The starting design was a 91-residue minibinder that laid two helices against a largely helical face of the antibiotic biosynthesis monooxygenase from Paenibacillaceae.

Target: MIVHMTTFYVKPGTANDFESSFREASAILSERPGYLKHELHKCVEVEDKYIMIVQWNSFKDHMPGFTASESYLEWSILLQPFFERPPVSEHYVGIRVK

Starting binder: SHRARVLRRLKRILDKIQKAHDRKVNKYLVRFRERRAEYRELKRRQGKASPKQRAEYRAFKLKTLAKIMAIMAATYKKMAAAKAKAAREIS

The two are predicted to dock like this:
């Protein structure tokens, strides 16, 4: 299992439209091989800043599995218009703490 | 004050640029959603899309994304130029 975290910097004034497009795009992501779950969180301290957290069965399911797919083009078309800056992505492995 | 007037004018210019950007991008999003609906209906009628139909849809998606990215890049350049001009007018 791998955790993919993406920070989105959304254009001011477009947050509601972004969230609507994200809901539309969620089906694209959830239908992918190796997808387990995802969440979208809005930052409390900074306007128009979000994080997305996606759990994949393996790193390969995300890269290149999703990112090379036809589905990734649709994902990009729906979401790219809202970004004020390039999203920042990182991958994490779970560390057992209990 | 002069500084305040310049900054208010800058805000109005940036808002206009953003609105024009949003209109251009929205046209491509509408076209994408329409084309996607047509492609889904095609698959529903035929059971699956032919290799040619799949290639045409992929080409459409690549072109659409490229157009959106070009609009975003052009908008960035316009906004940067407006900000730079306002900075010169204040200094």
């Amino acid at each position: 299992m791998i955790v993919h975290m993406t920070t989105f910097y959304v254009k001011p004034g477009t947050a509601n439209d972004f969230e609507s497009s994200f809901r539309e795009a969620s089906a694209i992501l959830s239908e992918r091989p190796g997808y387990l779950k995802h969440e979208l969180h809005k930052c409390v301290e900074v306007e128009d800043k979000y994080i997305m957290i996606v759990q994949w069965n393996s790193f390969k399911d995300h890269m290149p599995g999703f990112t090379a797919s036809e589905s990734y083009l649709e994902w990009s078309i729906l979401l790219q218009p809202f970004f004020e800056r390039p999203p920042v992505s990182e991958h994490y492995v779970g560390i057992r703490v209990k | 004050s002069h500084r305040a007037r310049v900054l208010r004018r800058l805000k109005r210019i940036l808002d206009k640029i953003q609105k024009a950007h949003d209109r251009k991008v929205n046209k491509y999003l509408v076209r994408f959603r329409e084309r996607r609906a047509e492609y889904r209906e095609l698959k529903r009628r035929q059971g699956k899309a032919s290799p040619k139909q799949r290639a045409e849809y992929r080409a459409f998606k690549l072109k659409t994304l490229a157009k959106i990215m070009a609009i975003m890049a052009a908008t960035y350049k316009k906004m940067a130029a407006a900000k730079a001009k306002a900075a010169r007018e204040i200094s």

Binder helix 1 contributed Val25, Leu29 and Phe32, and helix 2 Thr64, Leu65 and Ile68, to cover a hydrophobic patch around target Ile77, Leu78 and Pro81. At the rim, basic side chains paired with target Glu24, Glu70 and Glu74. All structures and binding outcomes here were computed, not measured. Residues belong to the binder unless assigned to the target, and the baseline means the best design at the time.

The first mutant combined Phe32Met, Arg36Tyr and Tyr57Arg. Phe32 had covered target Glu74, Ile77 and Leu78, Arg36 had paired with target Glu24, and Tyr57 had grazed target Glu74. This form was predicted to perform far worse than the start. It could not be placed reliably, but losing both a packed ring and a salt bridge was a plausible cause.

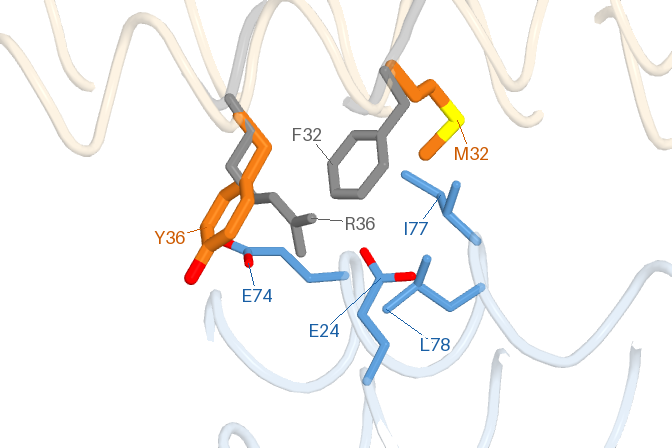
Arg36Tyr and Phe32Met laid onto the earlier pose by target Glu24, Glu74, Ile77 and Leu78, with old side chains gray, new ones orange and target residues blue. Dashes in these pictures mark polar contacts in a single prediction; the text follows the consensus of the predictions, so the two can differ.

Next came Gln18Arg, Asp22Lys and Met72Thr. Gln18 had brushed target Lys11, Asp22 had no lasting partner, and Met72 had rested on target Gln80 and Pro81. The set was predicted to enhance affinity and became the baseline. Arg18 reached target Pro12 and Glu84, Lys22 paired with target Asp17, and Thr72 made no lasting contact. The new charge pairs probably outweighed the lost packing.

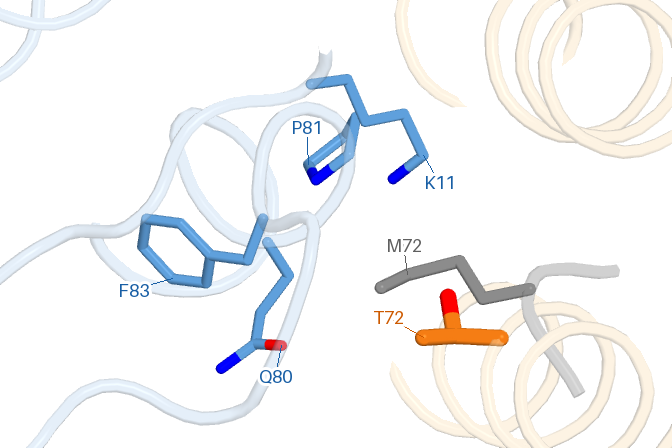
Met72Thr with target Lys11, Gln80, Pro81 and Phe83.

Arg18Met and Phe32Leu replaced the arginine paired with target Glu84 and the ring over the hydrophobic patch. They merited a look because they severely impaired modelled binding. No dependable pose emerged; either the charge or the broad aromatic face may have been missed.

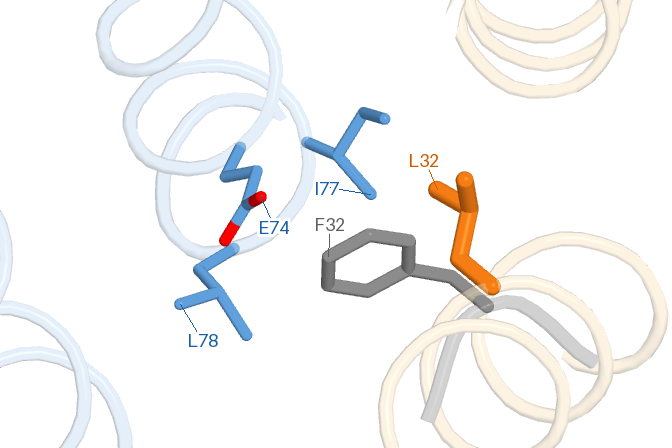
Phe32Leu laid onto the earlier pose by target Glu74, Ile77 and Leu78.

Lys22Ala removed the partner of target Asp17, while Leu29Lys replaced a leucine on target Ile77 and Leu78. The mutant performed worse than the baseline in prediction. Ala22 fell out of contact, and Lys29 lay against target Pro81. A charge beside that greasy patch was probably unwelcome.

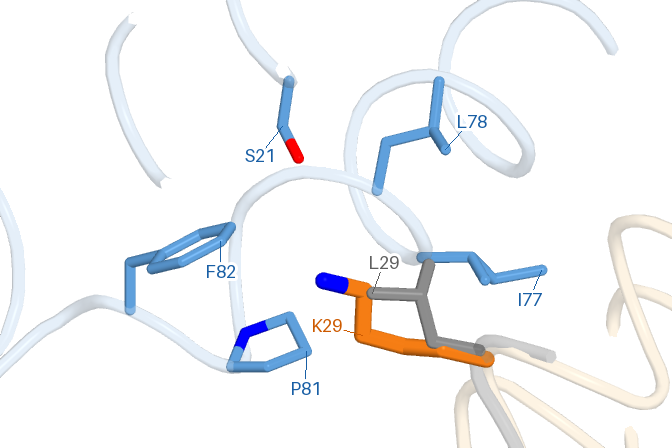
Leu29Lys with target Ser21, Ile77, Leu78, Pro81 and Phe82.

Arg18Ser, His21Tyr and Tyr76Ile followed. On the target, Arg18 had touched Pro12 and Glu84, His21 Lys11 and Pro81, and Tyr76 the stretch from Phe83 to Pro86. Together they were expected to reduce affinity sharply. The binder shifted: Ser18 bonded to the backbone of target Glu84, Tyr21 occupied Tyr76's former surface, and Ile76 kept only target Pro86. The larger ring at 21 may have favored a poorer alignment.

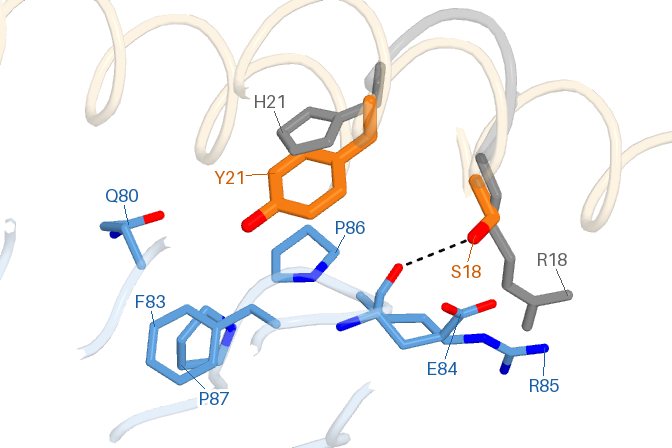
His21Tyr and Arg18Ser with target Gln80 and Phe83 through Pro87, the old binder laid onto the new pose.

Leu29Ile and Thr64Phe changed two residues that met target Ile77 from separate helices. The pair was notable for a large loss of predicted binding. Ile29 moved to target Pro81, and Phe64 only skimmed target Ile77, suggesting that shape mattered here as well as hydrophobicity.

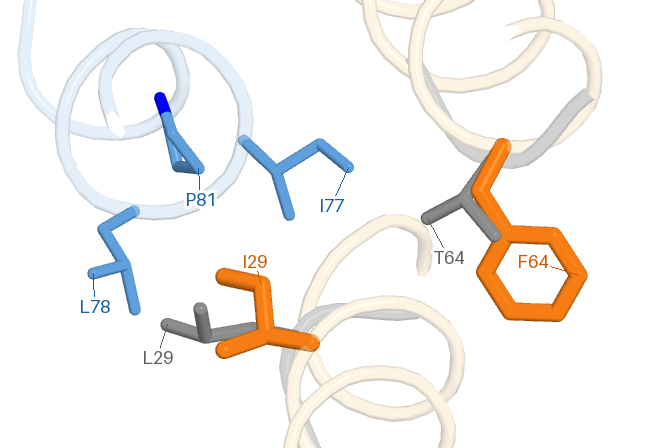
Leu29Ile and Thr64Phe with target Ile77, Leu78 and Pro81.

His21Gln and Lys22Tyr altered the partners of target Lys11 and Asp17. This form was modelled on a par with the baseline and was not kept. Gln21 preserved the hydrogen bond to target Lys11, while Tyr22 leaned on target Phe82, perhaps offsetting the lost salt bridge.

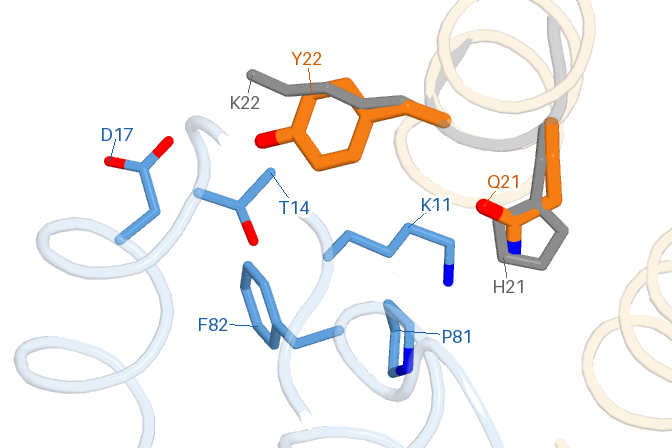
Lys22Tyr and His21Gln with target Lys11, Thr14, Asp17, Pro81 and Phe82.

His21Trp, Thr64Val and Tyr76Ala replaced residues touching, respectively, the target's Lys11 and Pro81, its Ile77, and its Phe83 to Pro86 stretch. Computed affinity fell steeply. The binder docked differently, with Trp21 on target Gln80 and Arg85 through Pro87, Val64 scarcely engaged and Ala76 free. As with Tyr21, a bigger ring combined with the loss of Tyr76 seemed to displace it.

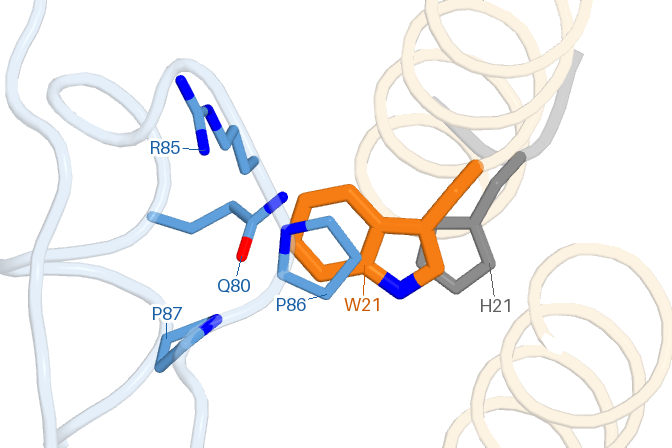
His21Trp with target Gln80, Arg85, Pro86 and Pro87, the old binder laid onto the new pose.

Val25Ile, Arg33Pro and Tyr76Phe came together. On the target, Val25 had touched Pro81, Arg33 had bonded to Ser21 and Glu24, and Tyr76 to the Phe83 backbone. The mutant deserved attention for greatly weakening predicted binding. Ile25 and Phe76 still packed, but those polar bonds vanished and Leu29 left target Ile77 and Leu78. Proline may also have distorted helix 1.

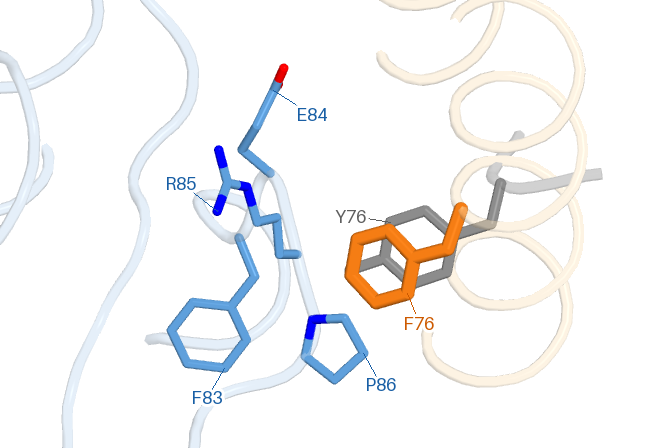
Tyr76Phe with target Phe83 through Pro86.

Lys61Leu and Met79Arg both lay on helix 2. Lys61 had paired with target Glu70 and Glu74 while lying across target Leu73 and Ile77; Met79 had grazed target Glu84. This form was predicted to outperform the baseline and replaced it. Leu61 packed against all four of the lysine's partners, whereas Arg79 found none, suggesting that a nonpolar side chain suited position 61, though the mutations were not separated. Elsewhere, Arg18 moved to target Gly13 and Thr14.

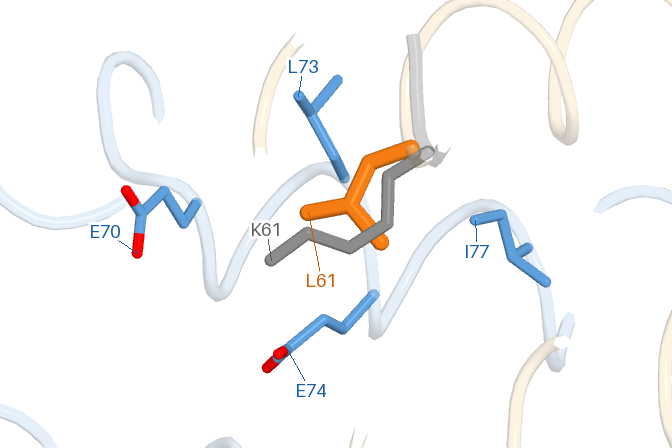
Lys61Leu with target Glu70, Leu73, Glu74 and Ile77.

Arg18Thr, Phe32Gly and Ile68Tyr changed that arginine, the ring on the patch, and an isoleucine on target Ile77 and Pro81. They were expected to cut affinity drastically. Thr18 kept target Gly13 and Tyr68 added a bond to the backbone of target Ile77, but Gly32 lost contact. Glycine probably left a cavity and loosened the helix.

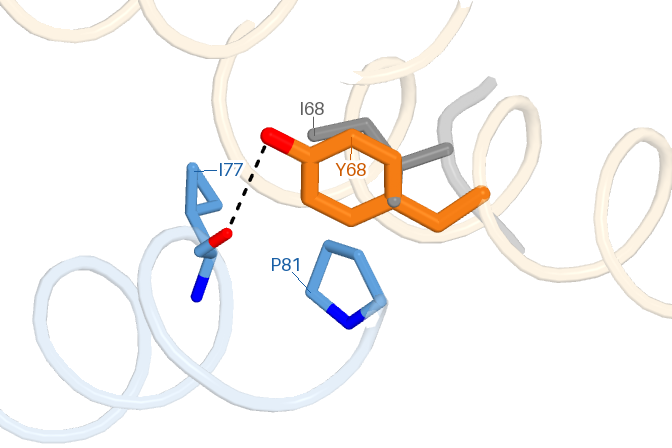
Ile68Tyr with target Ile77 and Pro81.

Asp15Glu and Gln53Glu involved residues with no lasting target contact. They were informative in leaving predicted binding about the same, and were not adopted. Neither glutamate engaged the target, which likely explained it.

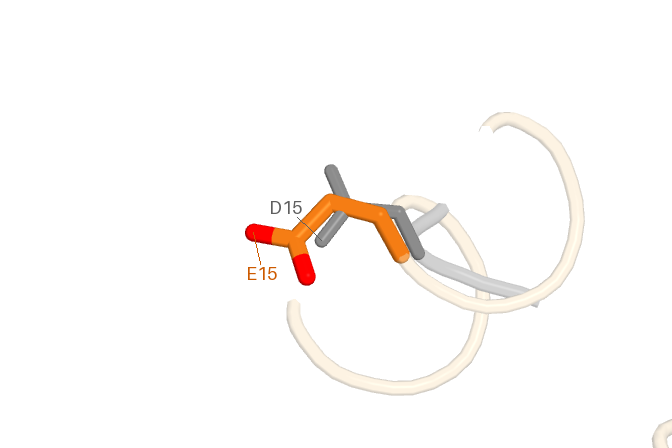
Asp15Glu, with no target residue near enough to draw.

Leu62Glu and Thr72Ser replaced a leucine on target Leu73 and a threonine skimming target Lys11 and Pro81. Modelled performance roughly matched the baseline, which stayed. Glu62 still lay on target Leu73, presumably through its methylenes, and Ser72 hydrogen-bonded to target Gln80.

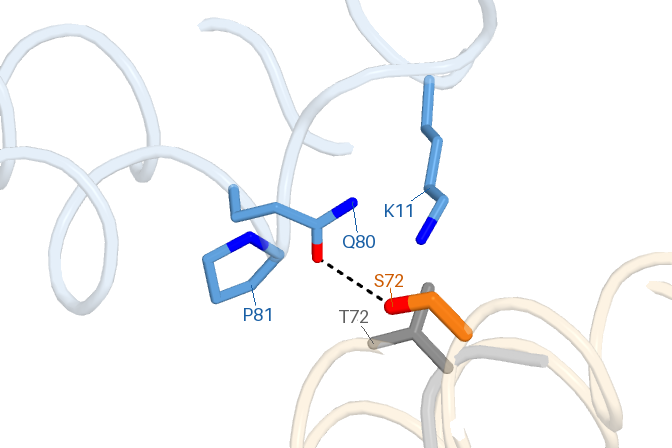
Thr72Ser with target Lys11, Gln80 and Pro81.

Tyr57Ser, Leu61Tyr and Ile68Ala changed a tyrosine hydrogen-bonded to target Glu74 and two aliphatic residues on target Ile77. Affinity was predicted to drop far below the baseline. The pose shifted, with Ser57 disengaged, Tyr61 retaining only target Leu73 and Ile77, and Ala68 hardly in reach. Lost packing was a likely contributor.

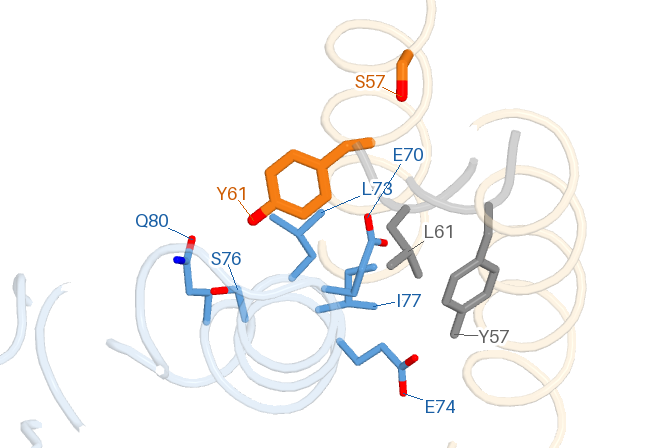
Leu61Tyr and Tyr57Ser with target Glu70, Leu73, Glu74, Ser76, Ile77 and Gln80.

Arg40Lys, Arg54Met and Leu61Phe followed. Arg40 had paired with target Glu31, Arg54 had brushed target Glu70, and Leu61 had nestled between target Glu70 and Ile77. The set was of interest because it impaired computed binding. Lys40 lost the salt bridge, Met54 stayed marginal, Phe61 gave up target Glu70, and Tyr57 left target Glu74. Like tyrosine, phenylalanine may have been too bulky at 61.

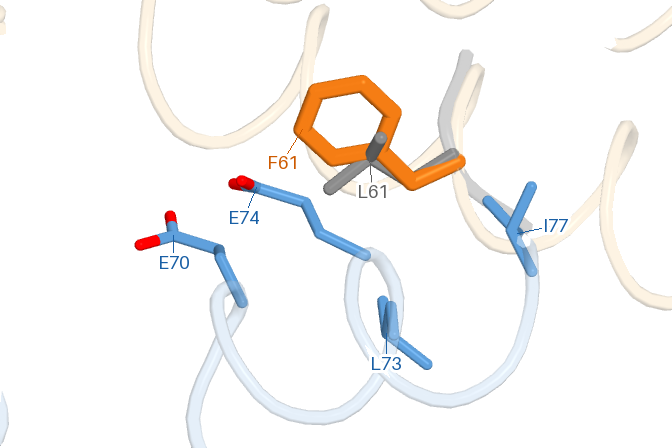
Leu61Phe with target Glu70, Leu73, Glu74 and Ile77.

Lys22Arg, Arg33Lys and Arg58Gly altered the respective partners of target Asp17, Glu24 and Leu73. This form was predicted to fare worse than the baseline. Arg22 and Lys33 kept their salt bridges, but Gly58 hardly reached the target; Arg36 switched from target Glu74 to Glu24, and Arg40 released target Glu31. Glycine plausibly cost both packing and helix stability.

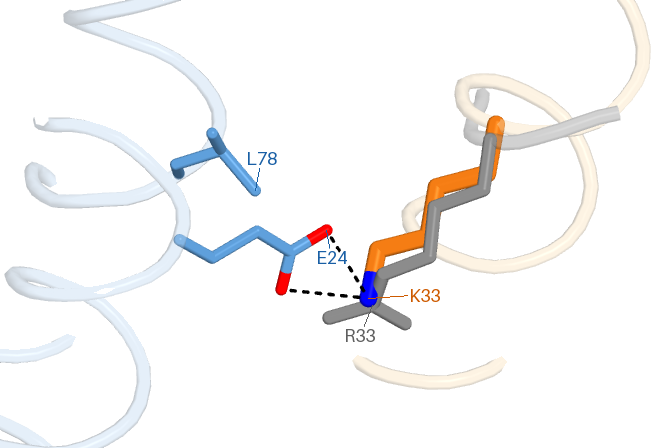
Arg33Lys with target Glu24 and Leu78.

Ala4Glu and Lys83Glu changed two positions outside the interface. They were expected to preserve affinity and were not retained. Arg79 gained a salt bridge to target Glu84, but both glutamates stayed clear, probably why their charge was tolerated.

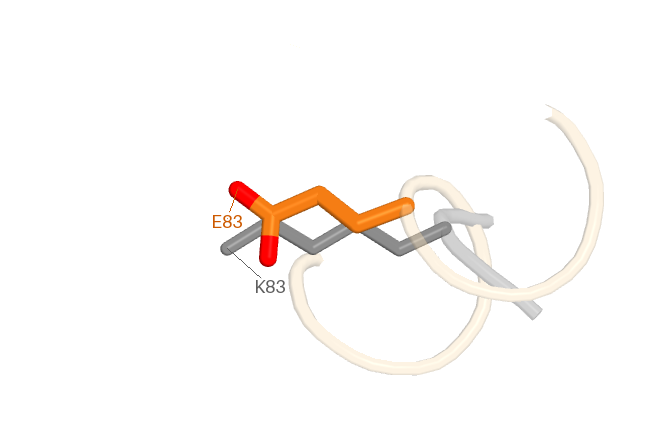
Lys83Glu, with no target residue near enough to draw.

Arg33His, at the partner of target Glu24, was combined with Leu62Glu and Thr72Ser, near target Leu73 and Pro81. The mutant was worth noting because predicted binding hardly moved, and the baseline stood. His33 hydrogen-bonded to target Glu24, Glu62 kept its packing, and Ser72 made only glancing contacts. Since the other two mutations had been neutral as a pair, a salt bridge at 33 appeared dispensable.

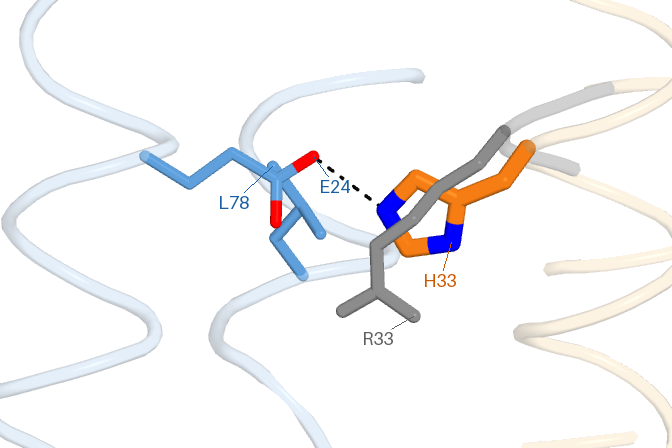
Arg33His with target Glu24 and Leu78.

Arg54Lys and Ala73Lys replaced an arginine grazing target Glu70 and an alanine without a partner. This form was computed to perform level with the baseline and was set aside. Lys54 still only grazed the glutamate and Lys73 stayed free, consistent with both being peripheral.

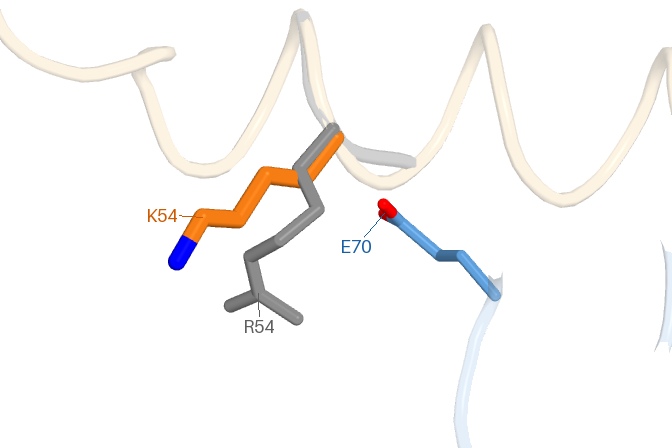
Arg54Lys with target Glu70.

The best design overall carried Gln18Arg, Asp22Lys, Lys61Leu, Met72Thr and Met79Arg. It was predicted to bind far better than the start, with a confidently modelled interface.

Final binder: SHRARVLRRLKRILDKIRKAHKRKVNKYLVRFRERRAEYRELKRRQGKASPKQRAEYRAFLLKTLAKIMAITAATYKKRAAAKAKAAREIS

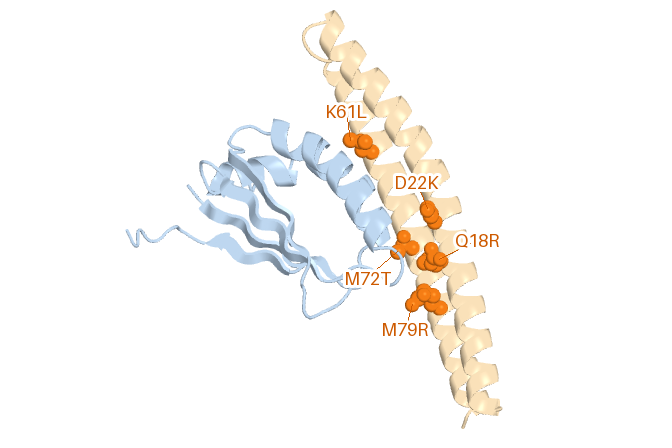
The final complex, with the target pale blue, the binder pale orange and side chains differing from the start as orange spheres.

The predictions favored a closely fitted, mostly nonpolar core over target Leu73, Ile77, Leu78 and Pro81: phenylalanine at 32, leucines at 29 and 61, isoleucine at 68 and a small threonine at 64, flanked by Val25 and Leu65. Around it they favored basic residues at 22, 36 and 40 facing target Asp17, Glu74 and Glu31, a polar partner for target Glu24 at 33, Tyr57 on target Glu74, and arginines at 18 and 58. Positions 4, 15, 53, 54, 62, 72, 73 and 83 tolerated change.

The predictions argued against shrinking 32 or 68, lysine or isoleucine at 29, aromatic rings at 61 or 64, a larger ring at 21 coupled with loss of Tyr76, and glycine or proline within the contacting helices. Because every mutant carried several mutations, these preferences for single positions remained inferences.